# Mutating a nanobody against a Rhizobiaceae DUF4365 protein

The starting design is a nanobody that sits against a DUF4365 domain-containing protein from Rhizobiaceae, with CDR2 on a helix and CDR3 bridging that helix and a nearby strand. All structures and outcomes here are a model's predictions, unverified by experiment.

Target: MITVSHLQESLSIGYVTATAAAARINLSIKREHDYGVDGTFLAMAQRLQGIDADGNEEYRYVESGTKIDFQLKCTTNWEFRGANVAWKAKAQTYNDLVSRPAYAPLLLVLMCLPKDANDWLSATEQQLILKHCCYYAELTGPTLANENSSKLIEIPRANLLTPDAVLTLLSEMETKLAGMF

Starting nanobody: QVQLVESGGGLVQTGDSLRLSCAASGRTSSINAMGWFRQAPGKERELVAAILWSNGLPYYADFAKGRFTISRDNAKNMLYLRMSSLKPEDTAVYYCAASVNRVLLLREEYYHYWGQGTQVTVSS

A model of the two together, with the target as the first chain:
């Protein structure tokens, strides 16, 4: 029987995998070395490659080069505070999230699970329900000197990780990079 | 499978405003982004502005920032470009373009459908 921690991790990967698939983008999940990046959302595009002899346009499916690295965290220790989701992150996690340059941010993806594990997954013939949702944030700020401390993070509840949110995040990344160079 | 028709071009004077329109028809459910490109005589075609169809997220080329506004009307399948403070340098053929790509991409090879263009001429 897998541990509760492994179950939580697997459910959060399941959420992100389903979300990326519905957005029709590529997802890379890191498996061997945990240096603060758990995965990457990768934009897909059709690019015009040429015109064939009959005058039909030929397209190539490629990764566009636009991507966002993320760190995936799962917790039962979260709460709503008005328009926000509140969560205490370990200092190391917070420092990893704020230490990246603006052109290569590290997105927090926080899977907020109910306290009762019996409520995490419900399956019927009609539907599969994974509770709750992931919320996302790009965090900024100074690092914490004491790595044994924690940081309260507040994420807007509007930052719900959906297929459309992933596509919007990737589109915002594309426009941000165009503005920098 | 998607047809784009521009309108609203013409001859104007420096400092004038002009609104371009683009009507999309056909299999418009496949459109995820749209944009305006322009081509001046002897120059390469360049992006003016683009918009993500789902939520209206825009991008503007540097020369367009503060002067041009891209907008869309999803119900009518219309794209607009409001151009203000026009300069002789804005003289070009303006093209409407549409993309099936689900991310807002800024290079012309990512745009799959193109209109025939509308001439904008800005006199001194």
């Amino acid at each position: 029987m897998i541990t509760v921690s492994h179950l939580q991790e697997s459910l959060s990967i399941g959420y992100v995998t389903a979300t990326a698939a519905a957005a029709r983008i590529n997802l890379s999940i890191k498996r061997e070395h945990d240096y603060g990046v758990d995965g990457t959302f990768l934009a897909m595009a059709q690019r015009l490659q040429g015109i064939d002899a009959d005058g039909n346009e030929e397209y190539r499916y490629v990764e566009s080069g636009t991507k966002i690295d993320f760190q995936l965290k799962c917790t039962t220790n979260w709460e709503f505070r008005g328009a926000n989701v509140a969560w205490k992150a370990k200092a190391q996690t917070y420092n990893d999230l704020v230490s990246r340059p603006a052109y290569a941010p590290l997105l927090l993806v926080l899977m907020c699970l109910p306290k009762d594990a019996n409520d995490w997954l419900s399956a019927t013939e009609q539907q599969l329900i994974l509770k709750h949702c992931c919320y996302y944030a790009e965090l900024t700020g100074p690092t914490l000197a004491n790595e044994n401390s924690s940081k309260l993070i507040e994420i807007p509840r509007a930052n719900l990780l959906t297929p459309d949110a992933v596509l919007t995040l990737l589109s915002e990344m594309e426009t941000k990079l165009a503005g920098m160079f | 499978q998607v047809q784009l028709v521009e309108s609203g071009g013409g001859l104007v004077q420096t400092g004038d405003s002009l609104r371009l329109s683009c009507a999309a028809s056909g299999r418009t459910s496949s459109i995820n982004a749209m944009g305006w490109f322009r081509q001046a005589p002897g120059k390469e075609r360049e992006l003016v502005a683009a918009i993500l169809w789902s939520n209206g997220l825009p991008y503007y080329a540097d020369f367009a920032k503060g002067r041009f506004t891209i907008s869309r009307d999803n119900a009518k399948n219309m794209l607009y470009l409001r151009m203000s403070s026009l300069k002789p340098e804005d003289t070009a053929v303006y093209y409407c373009a549409a993309s099936v790509n689900r991310v807002l991409l800024l290079r012309e090879e990512y745009y799959h459908y193109w209109g025939q263009g509308t001439q904008v001429t800005v006199s001194s």

Numbering is sequential along each chain, without an antibody scheme. The binder's Asn55, Leu57 and Tyr59 follow the target helix from Thr168 to Ala178. Its residues 103 to 106 lie around target Ser171 and Glu174, while Asn101, Tyr110 and His112 meet the strand at Ala45 and Gln46. Each round mutates the best design so far and is compared with it.

## Round 1: Tyr59Asn and Val100Gln

The binder's Tyr59 rests on target Thr175 and Ala178, and Val100 grazes target Gln46. Is this variant the better binder?

Prediction: No, it is predicted to be far worse.

Asn59 keeps Thr175 but loses Ala178, and Gln100 gains nothing. Losing the ring's coverage of the helix may be the cost, though the mutations are not separated.

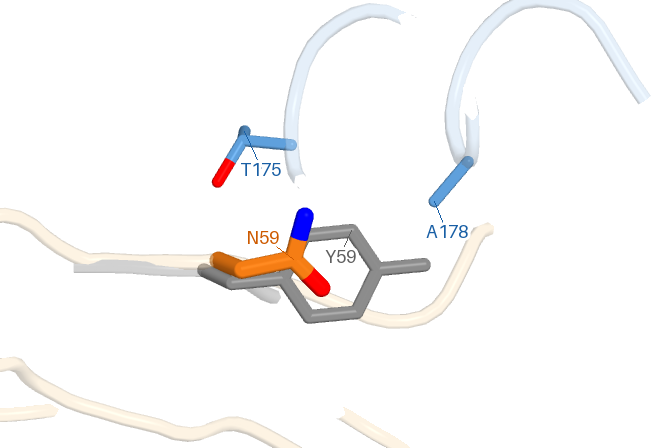
Tyr59Asn beside target Thr175 and Ala178, with the old side chain gray, the new one orange and target residues blue. Here and below, any dashes link polar atoms that lie close in one sampled model; the text counts only contacts that most of the models share.

## Round 2: Val100Arg and Asn101Asp

Val100 only brushes target Gln46, while Asn101 lies on target Ala45 and hydrogen-bonds to the Gln46 backbone. Do these mutations leave affinity intact?

Prediction: No, predicted affinity actually increases.

Arg100 hydrogen-bonds to Gln46 and leans on the target's Tyr59. Asp101 keeps the old contacts and adds packing and another hydrogen bond with Gln46. This richer polar network probably outweighs the binder's lost packing on target Arg47. Both mutations carry forward and share the credit.

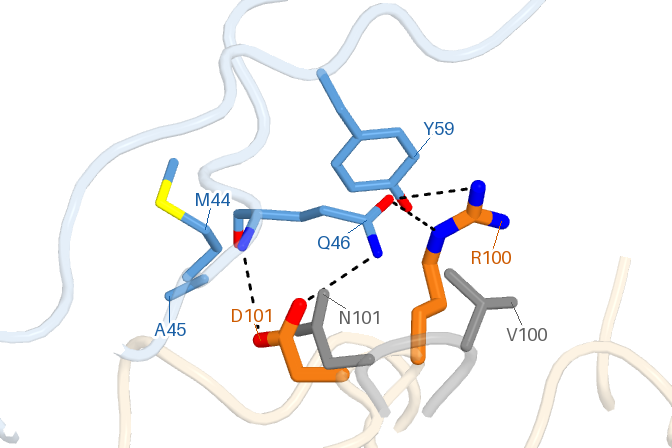
Val100Arg and Asn101Asp with target Met44, Ala45, Gln46 and Tyr59.

## Round 3: Leu57Ala and Asp101Gly

Leu57 covers target Ser171 and Glu172, and Asp101 holds target Ala45 and Gln46. Would these mutations make the binder better?

Prediction: Probably not; it looks far worse.

No reliable binding arrangement emerges. Trimming both side chains plausibly weakens the hold on helix and strand at once.

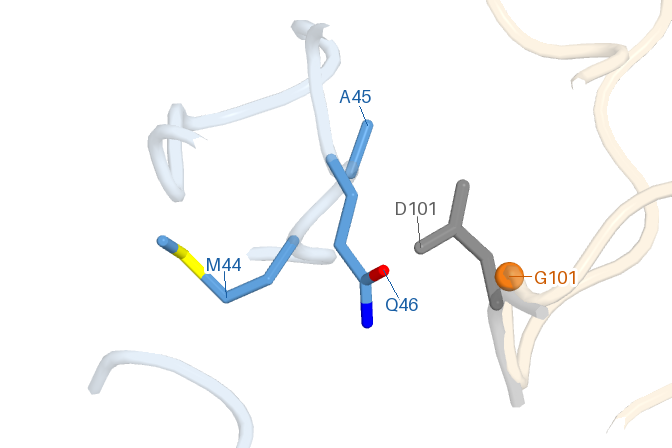
Asp101Gly with target Met44, Ala45 and Gln46.

## Round 4: Asp101Asn and Arg102Tyr

Asp101 bonds to target Gln46. Arg102 lies against target Leu167 and Arg24, close to the latter's like charge. What is the effect on binding?

Prediction: Negative.

Tyr102 removes the charge pairing and hydrogen-bonds to Arg24, and binder contacts with target Arg47 and Leu48 return. Asn101, however, keeps only the backbone bond to Gln46. That loss may contribute, but either mutation could be responsible.

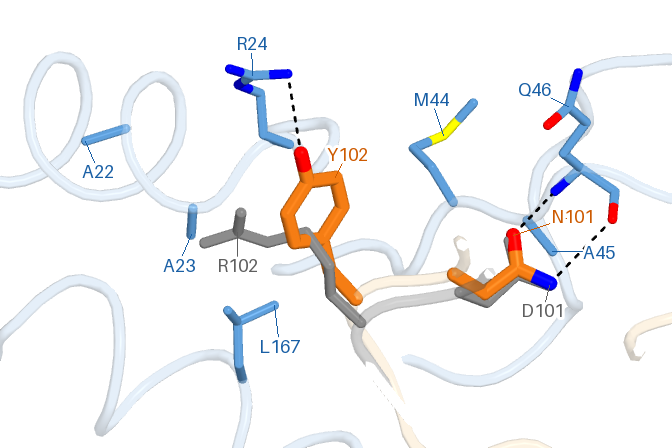
Asp101Asn and Arg102Tyr with target Ala23, Arg24, Ala45, Gln46 and Leu167.

## Round 5: Asp101Gly and His112Phe

Asp101 and His112 both hydrogen-bond to the backbone of target Gln46, and His112 also touches the target's Tyr59. Is complex formation favoured or disfavoured by these mutations?

Prediction: Strongly disfavoured.

Gly101 merely skims target Met44 and Ala45. Phe112 lies against target Gln46, Arg47 and Tyr59, but its ring offers no hydrogen bond. Added packing apparently cannot replace the polar links to this strand.

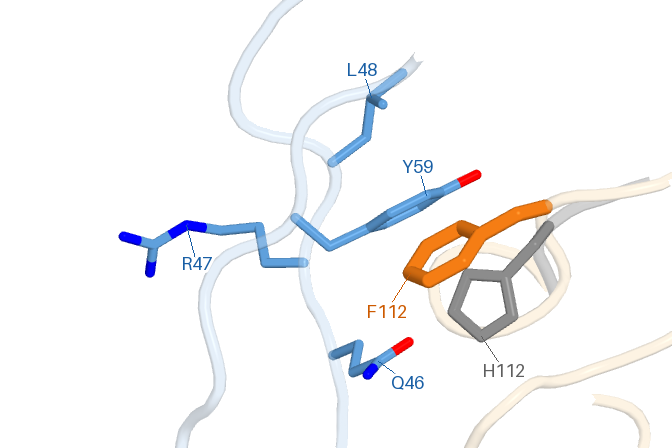
His112Phe with target Gln46, Arg47, Leu48 and Tyr59.

## Round 6: Leu105Asp and Tyr110Phe

Leu105 sits among target Ala45, Ser64 and Glu174, and Tyr110 shares the first two. What do these mutations do to affinity?

Prediction: They lower the expected affinity sharply.

The model cannot place the binder with confidence. Aspartate would put a negative charge beside Glu174, a likely source of repulsion, although losing the Tyr110 hydroxyl may also matter.

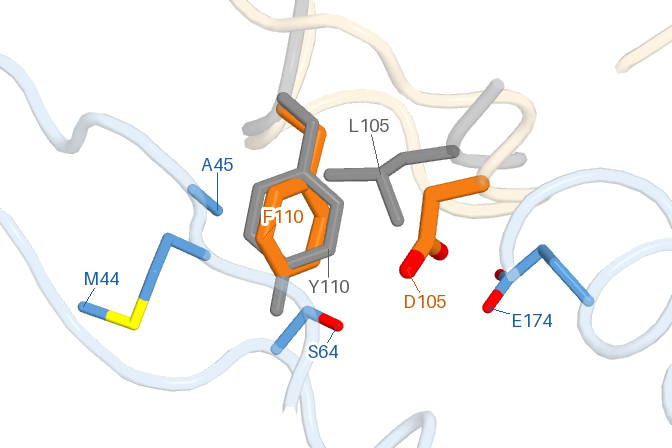
Leu105Asp and Tyr110Phe, laid onto the earlier design's pose, with target Met44, Ala45, Ser64 and Glu174.

## Round 7: Arg102His

Arg102 rests on target Leu167 and the positively charged Arg24. Is the histidine variant the better binder?

Prediction: No, it is predicted to be worse.

His102 touches both residues without the like-charge pairing, so the contacts do not explain the decline. Since the tyrosine variant also falls short, arginine's long, flexible chain may suit this spot better than a ring.

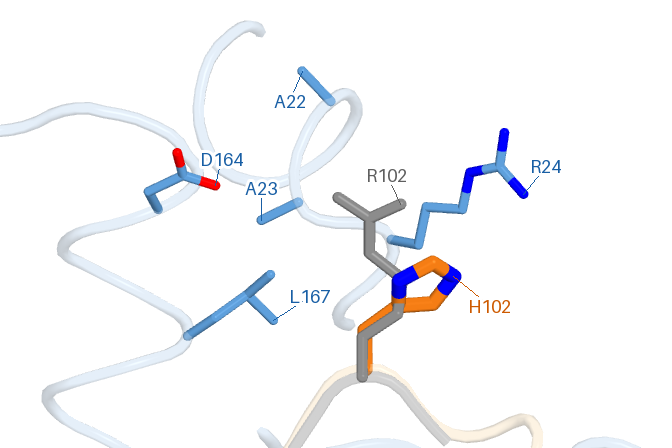
Arg102His with target Ala22, Ala23, Arg24, Asp164 and Leu167.

## Round 8: Asp101Asn and Leu104Gly

Asp101 grips target Gln46, while Leu104 packs against target Ser171 and hydrogen-bonds to it through its own backbone. Do these mutations leave affinity intact?

Prediction: No, predicted affinity drops steeply.

The complex has no dependable geometry. Earlier designs dock with Asn101, so suspicion falls on Gly104, which removes packing and may loosen the loop.

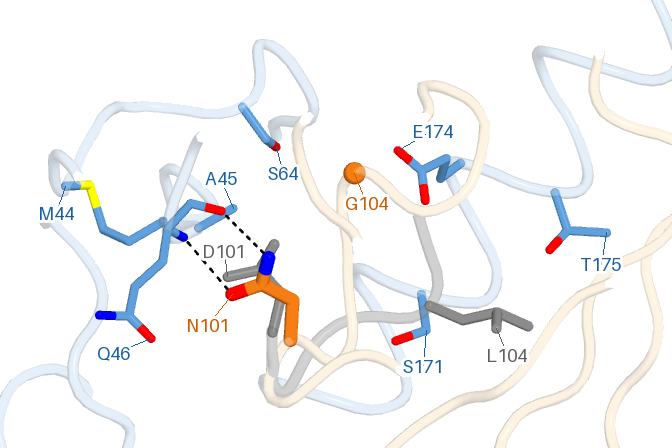
Asp101Asn and Leu104Gly with target Ala45, Gln46, Ser171 and Glu174.

## Round 9: Leu52Asp and Asp101Lys

Leu52, in CDR2, lightly touches target Ser171, and Asp101 sits against target Ala45 and Gln46. Would these mutations make the binder better?

Prediction: Probably not; it looks much worse.

The binder finds no convincing position. Lysine is longer than aspartate and its side chain cannot accept hydrogen bonds, while Asp52 may be a poorly solvated charge. Either could spoil the fit.

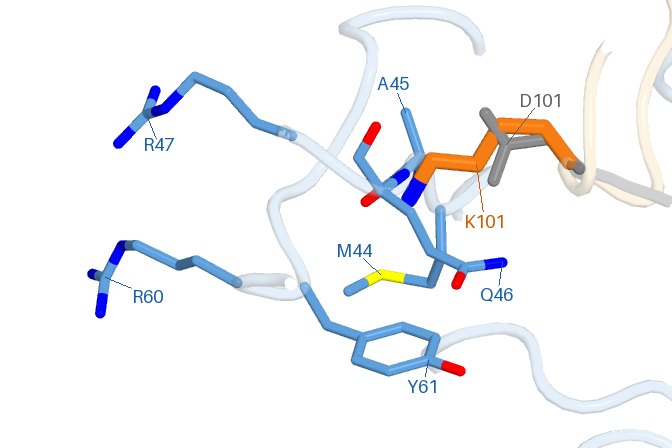
Asp101Lys, laid onto the earlier design's pose, with target Ala45, Gln46, Arg47, Arg60 and Tyr61.

## Round 10: Asn55Trp and Tyr59Val

Asn55 hydrogen-bonds to target Thr168, and the binder's Tyr59 spans target Thr175 and Ala178. What is the effect on binding?

Prediction: Negative, and strongly so.

Trp55 trades the hydrogen bond for packing on target Asp164. Val59, like Asn59 before it, misses Ala178. CDR2 probably suffers from losing contacts at both ends of its stretch of helix.

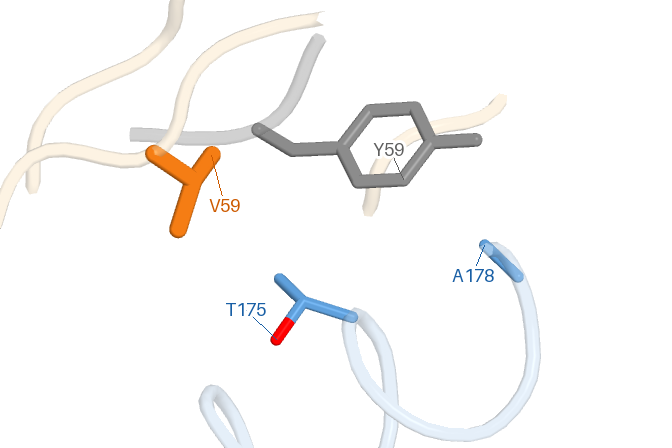
Tyr59Val with target Thr175 and Ala178.

## Round 11: Leu105Arg

Leu105 makes only packing contacts with target Ala45, Ser64 and Glu174. Is complex formation favoured or disfavoured by arginine here?

Prediction: Favoured.

Arg105 forms a salt bridge with Glu174 and hydrogen-bonds to target Ser64 and the Met44 backbone. The prediction improves even though CDR2 loses some packing on the helix. This polar, acidic site seems to prefer a positive hydrogen-bond donor, which also fits the poor showing of the Asp105 variant. Arg105 carries forward.

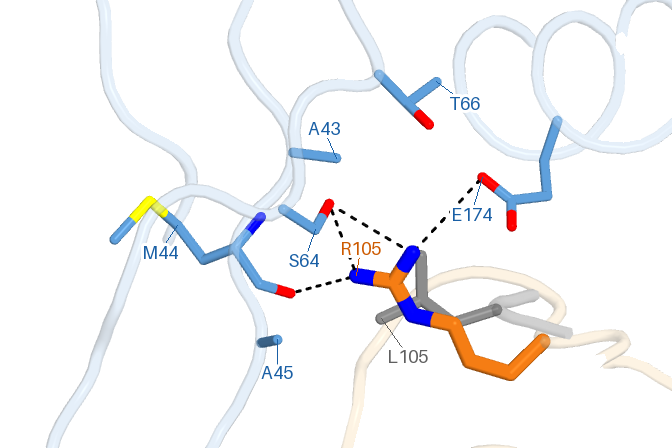
Leu105Arg with target Ala43, Met44, Ala45, Ser64, Thr66 and Glu174.

## Round 12: Leu52Tyr and Pro58Thr

Leu52 just reaches target Ser171, and Pro58 has no consistent target contact. What do these mutations do to affinity?

Prediction: They raise the modelled affinity.

Tyr52 brushes target Leu167, Thr168 and Ser171, and Thr58 grazes Thr175. The binder's Leu57 and Tyr59 recover their lost packing, although Val103 leaves Ser171. The gain may therefore come from CDR2 settling better on the helix, with neither mutation isolated. Both carry forward.

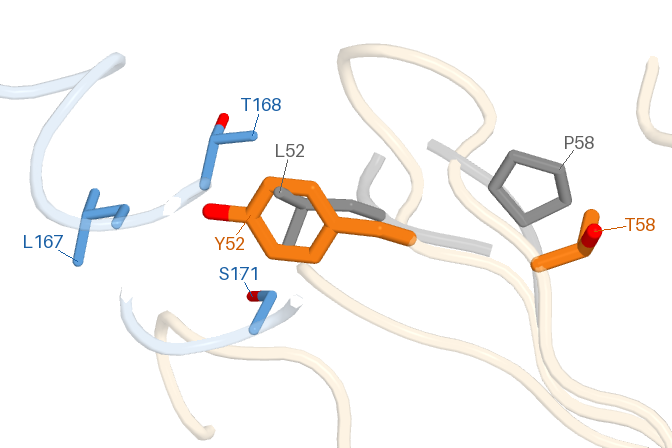
Leu52Tyr and Pro58Thr with target Leu167, Thr168 and Ser171.

## Round 13: Leu104Val and Leu106Phe

Leu104 packs on and bonds to target Ser171, while Leu106 lies against target Glu174. Is this variant the better binder?

Prediction: No, it is predicted to be far worse.

Val104 keeps both Ser171 interactions, and Phe106 moves from Glu174 to Thr175 and Ala178. These contacts hardly explain so large a fall. The ring might crowd the patch used by the binder's Tyr59, or the branched valine might strain the loop.

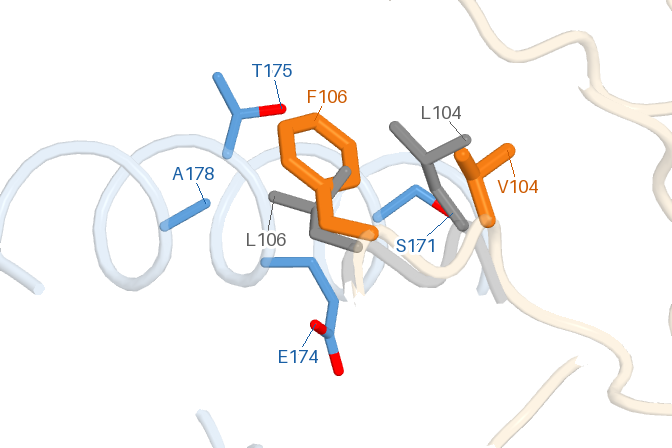
Leu104Val and Leu106Phe with target Ser171, Glu174, Thr175 and Ala178.

## Round 14: Asp101Leu

Asp101 rests on target Ala45 and hydrogen-bonds to the Gln46 backbone. Does leucine leave affinity intact?

Prediction: No, computed affinity drops sharply.

This mutation alone leaves the binder without a trustworthy placement. Leucine is similar in shape to aspartate but nonpolar, which suggests that hydrogen bonding is what this position needs.

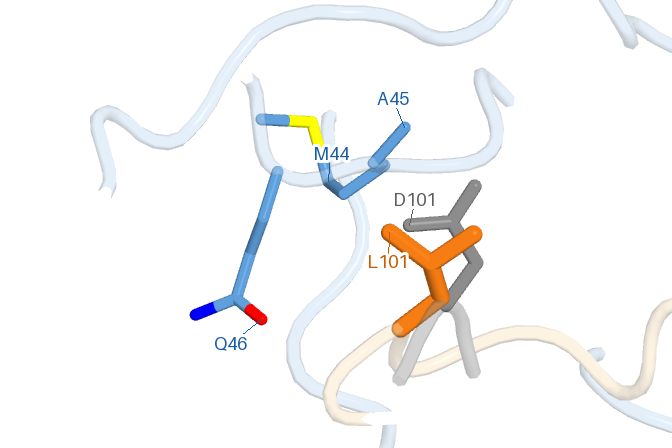
Asp101Leu with target Met44, Ala45 and Gln46.

## Round 15: Tyr52Thr and Asp101Tyr

Tyr52 lightly contacts target Leu167, Thr168 and Ser171, and Asp101 bonds to the backbone of target Gln46. Would these mutations make the binder better?

Prediction: Probably not; it looks far worse.

The model settles on no clear complex. Tyrosine is probably too bulky to reproduce aspartate's close bond to the strand, though the smaller Thr52 may contribute.

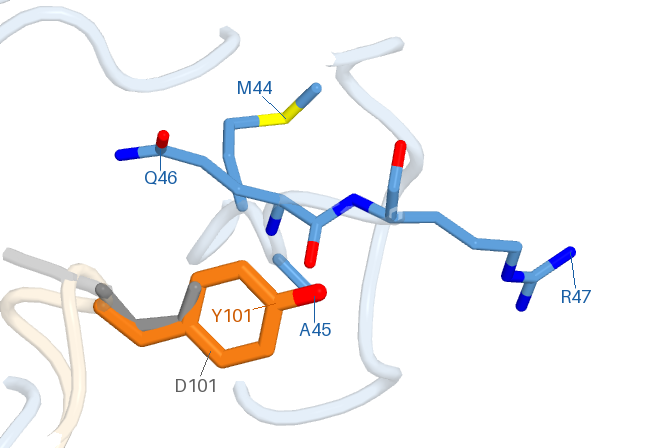
Asp101Tyr, laid onto the earlier design's pose, with target Met44, Ala45, Gln46 and Arg47.

## What the predictions favour

The best design overall comes from round 12 and carries Leu52Tyr, Pro58Thr, Val100Arg, Asn101Asp and Leu105Arg. It is predicted to bind far better than the start, with a confidently modelled interface.

Final nanobody: QVQLVESGGGLVQTGDSLRLSCAASGRTSSINAMGWFRQAPGKERELVAAIYWSNGLTYYADFAKGRFTISRDNAKNMLYLRMSSLKPEDTAVYYCAASRDRVLRLREEYYHYWGQGTQVTVSS

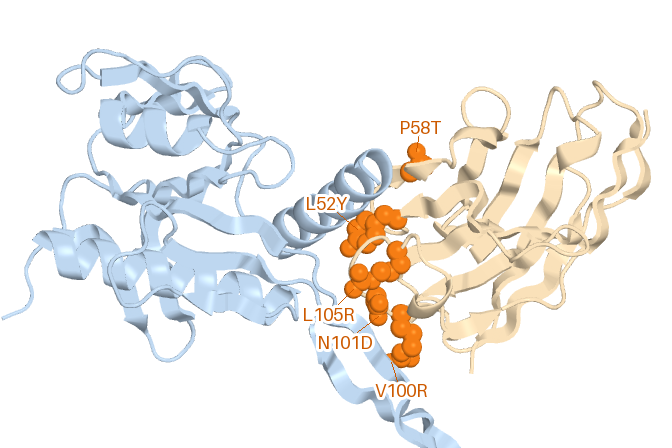
The whole final complex, with the target pale blue, the binder pale orange and side chains that differ from the start as orange spheres.

Along the target's Ala45 and Gln46, the predictions favour hydrogen bonding: a short polar residue at binder position 101, with aspartate and Arg100 the best pairing tried, supported by His112. Between target Met44, Ser64 and Glu174, they favour the long, positive Arg105. They also favour keeping Arg102, despite the neighbouring target Arg24.

Along the helix, the favoured binder has Asn55 bonding to target Thr168, leucines at 57, 104 and 106 for packing, and a tyrosine at 59 large enough to reach target Ala178. Tyr52 and Thr58 help as a pair.

The predictions argue against glycine or nonpolar, long or bulky side chains at 101, rings at 102, negative charge facing target Glu174, and shrinking the residues that cover the helix. Much of this rests on paired mutations; only Leu105Arg, Arg102His and Asp101Leu are tested alone.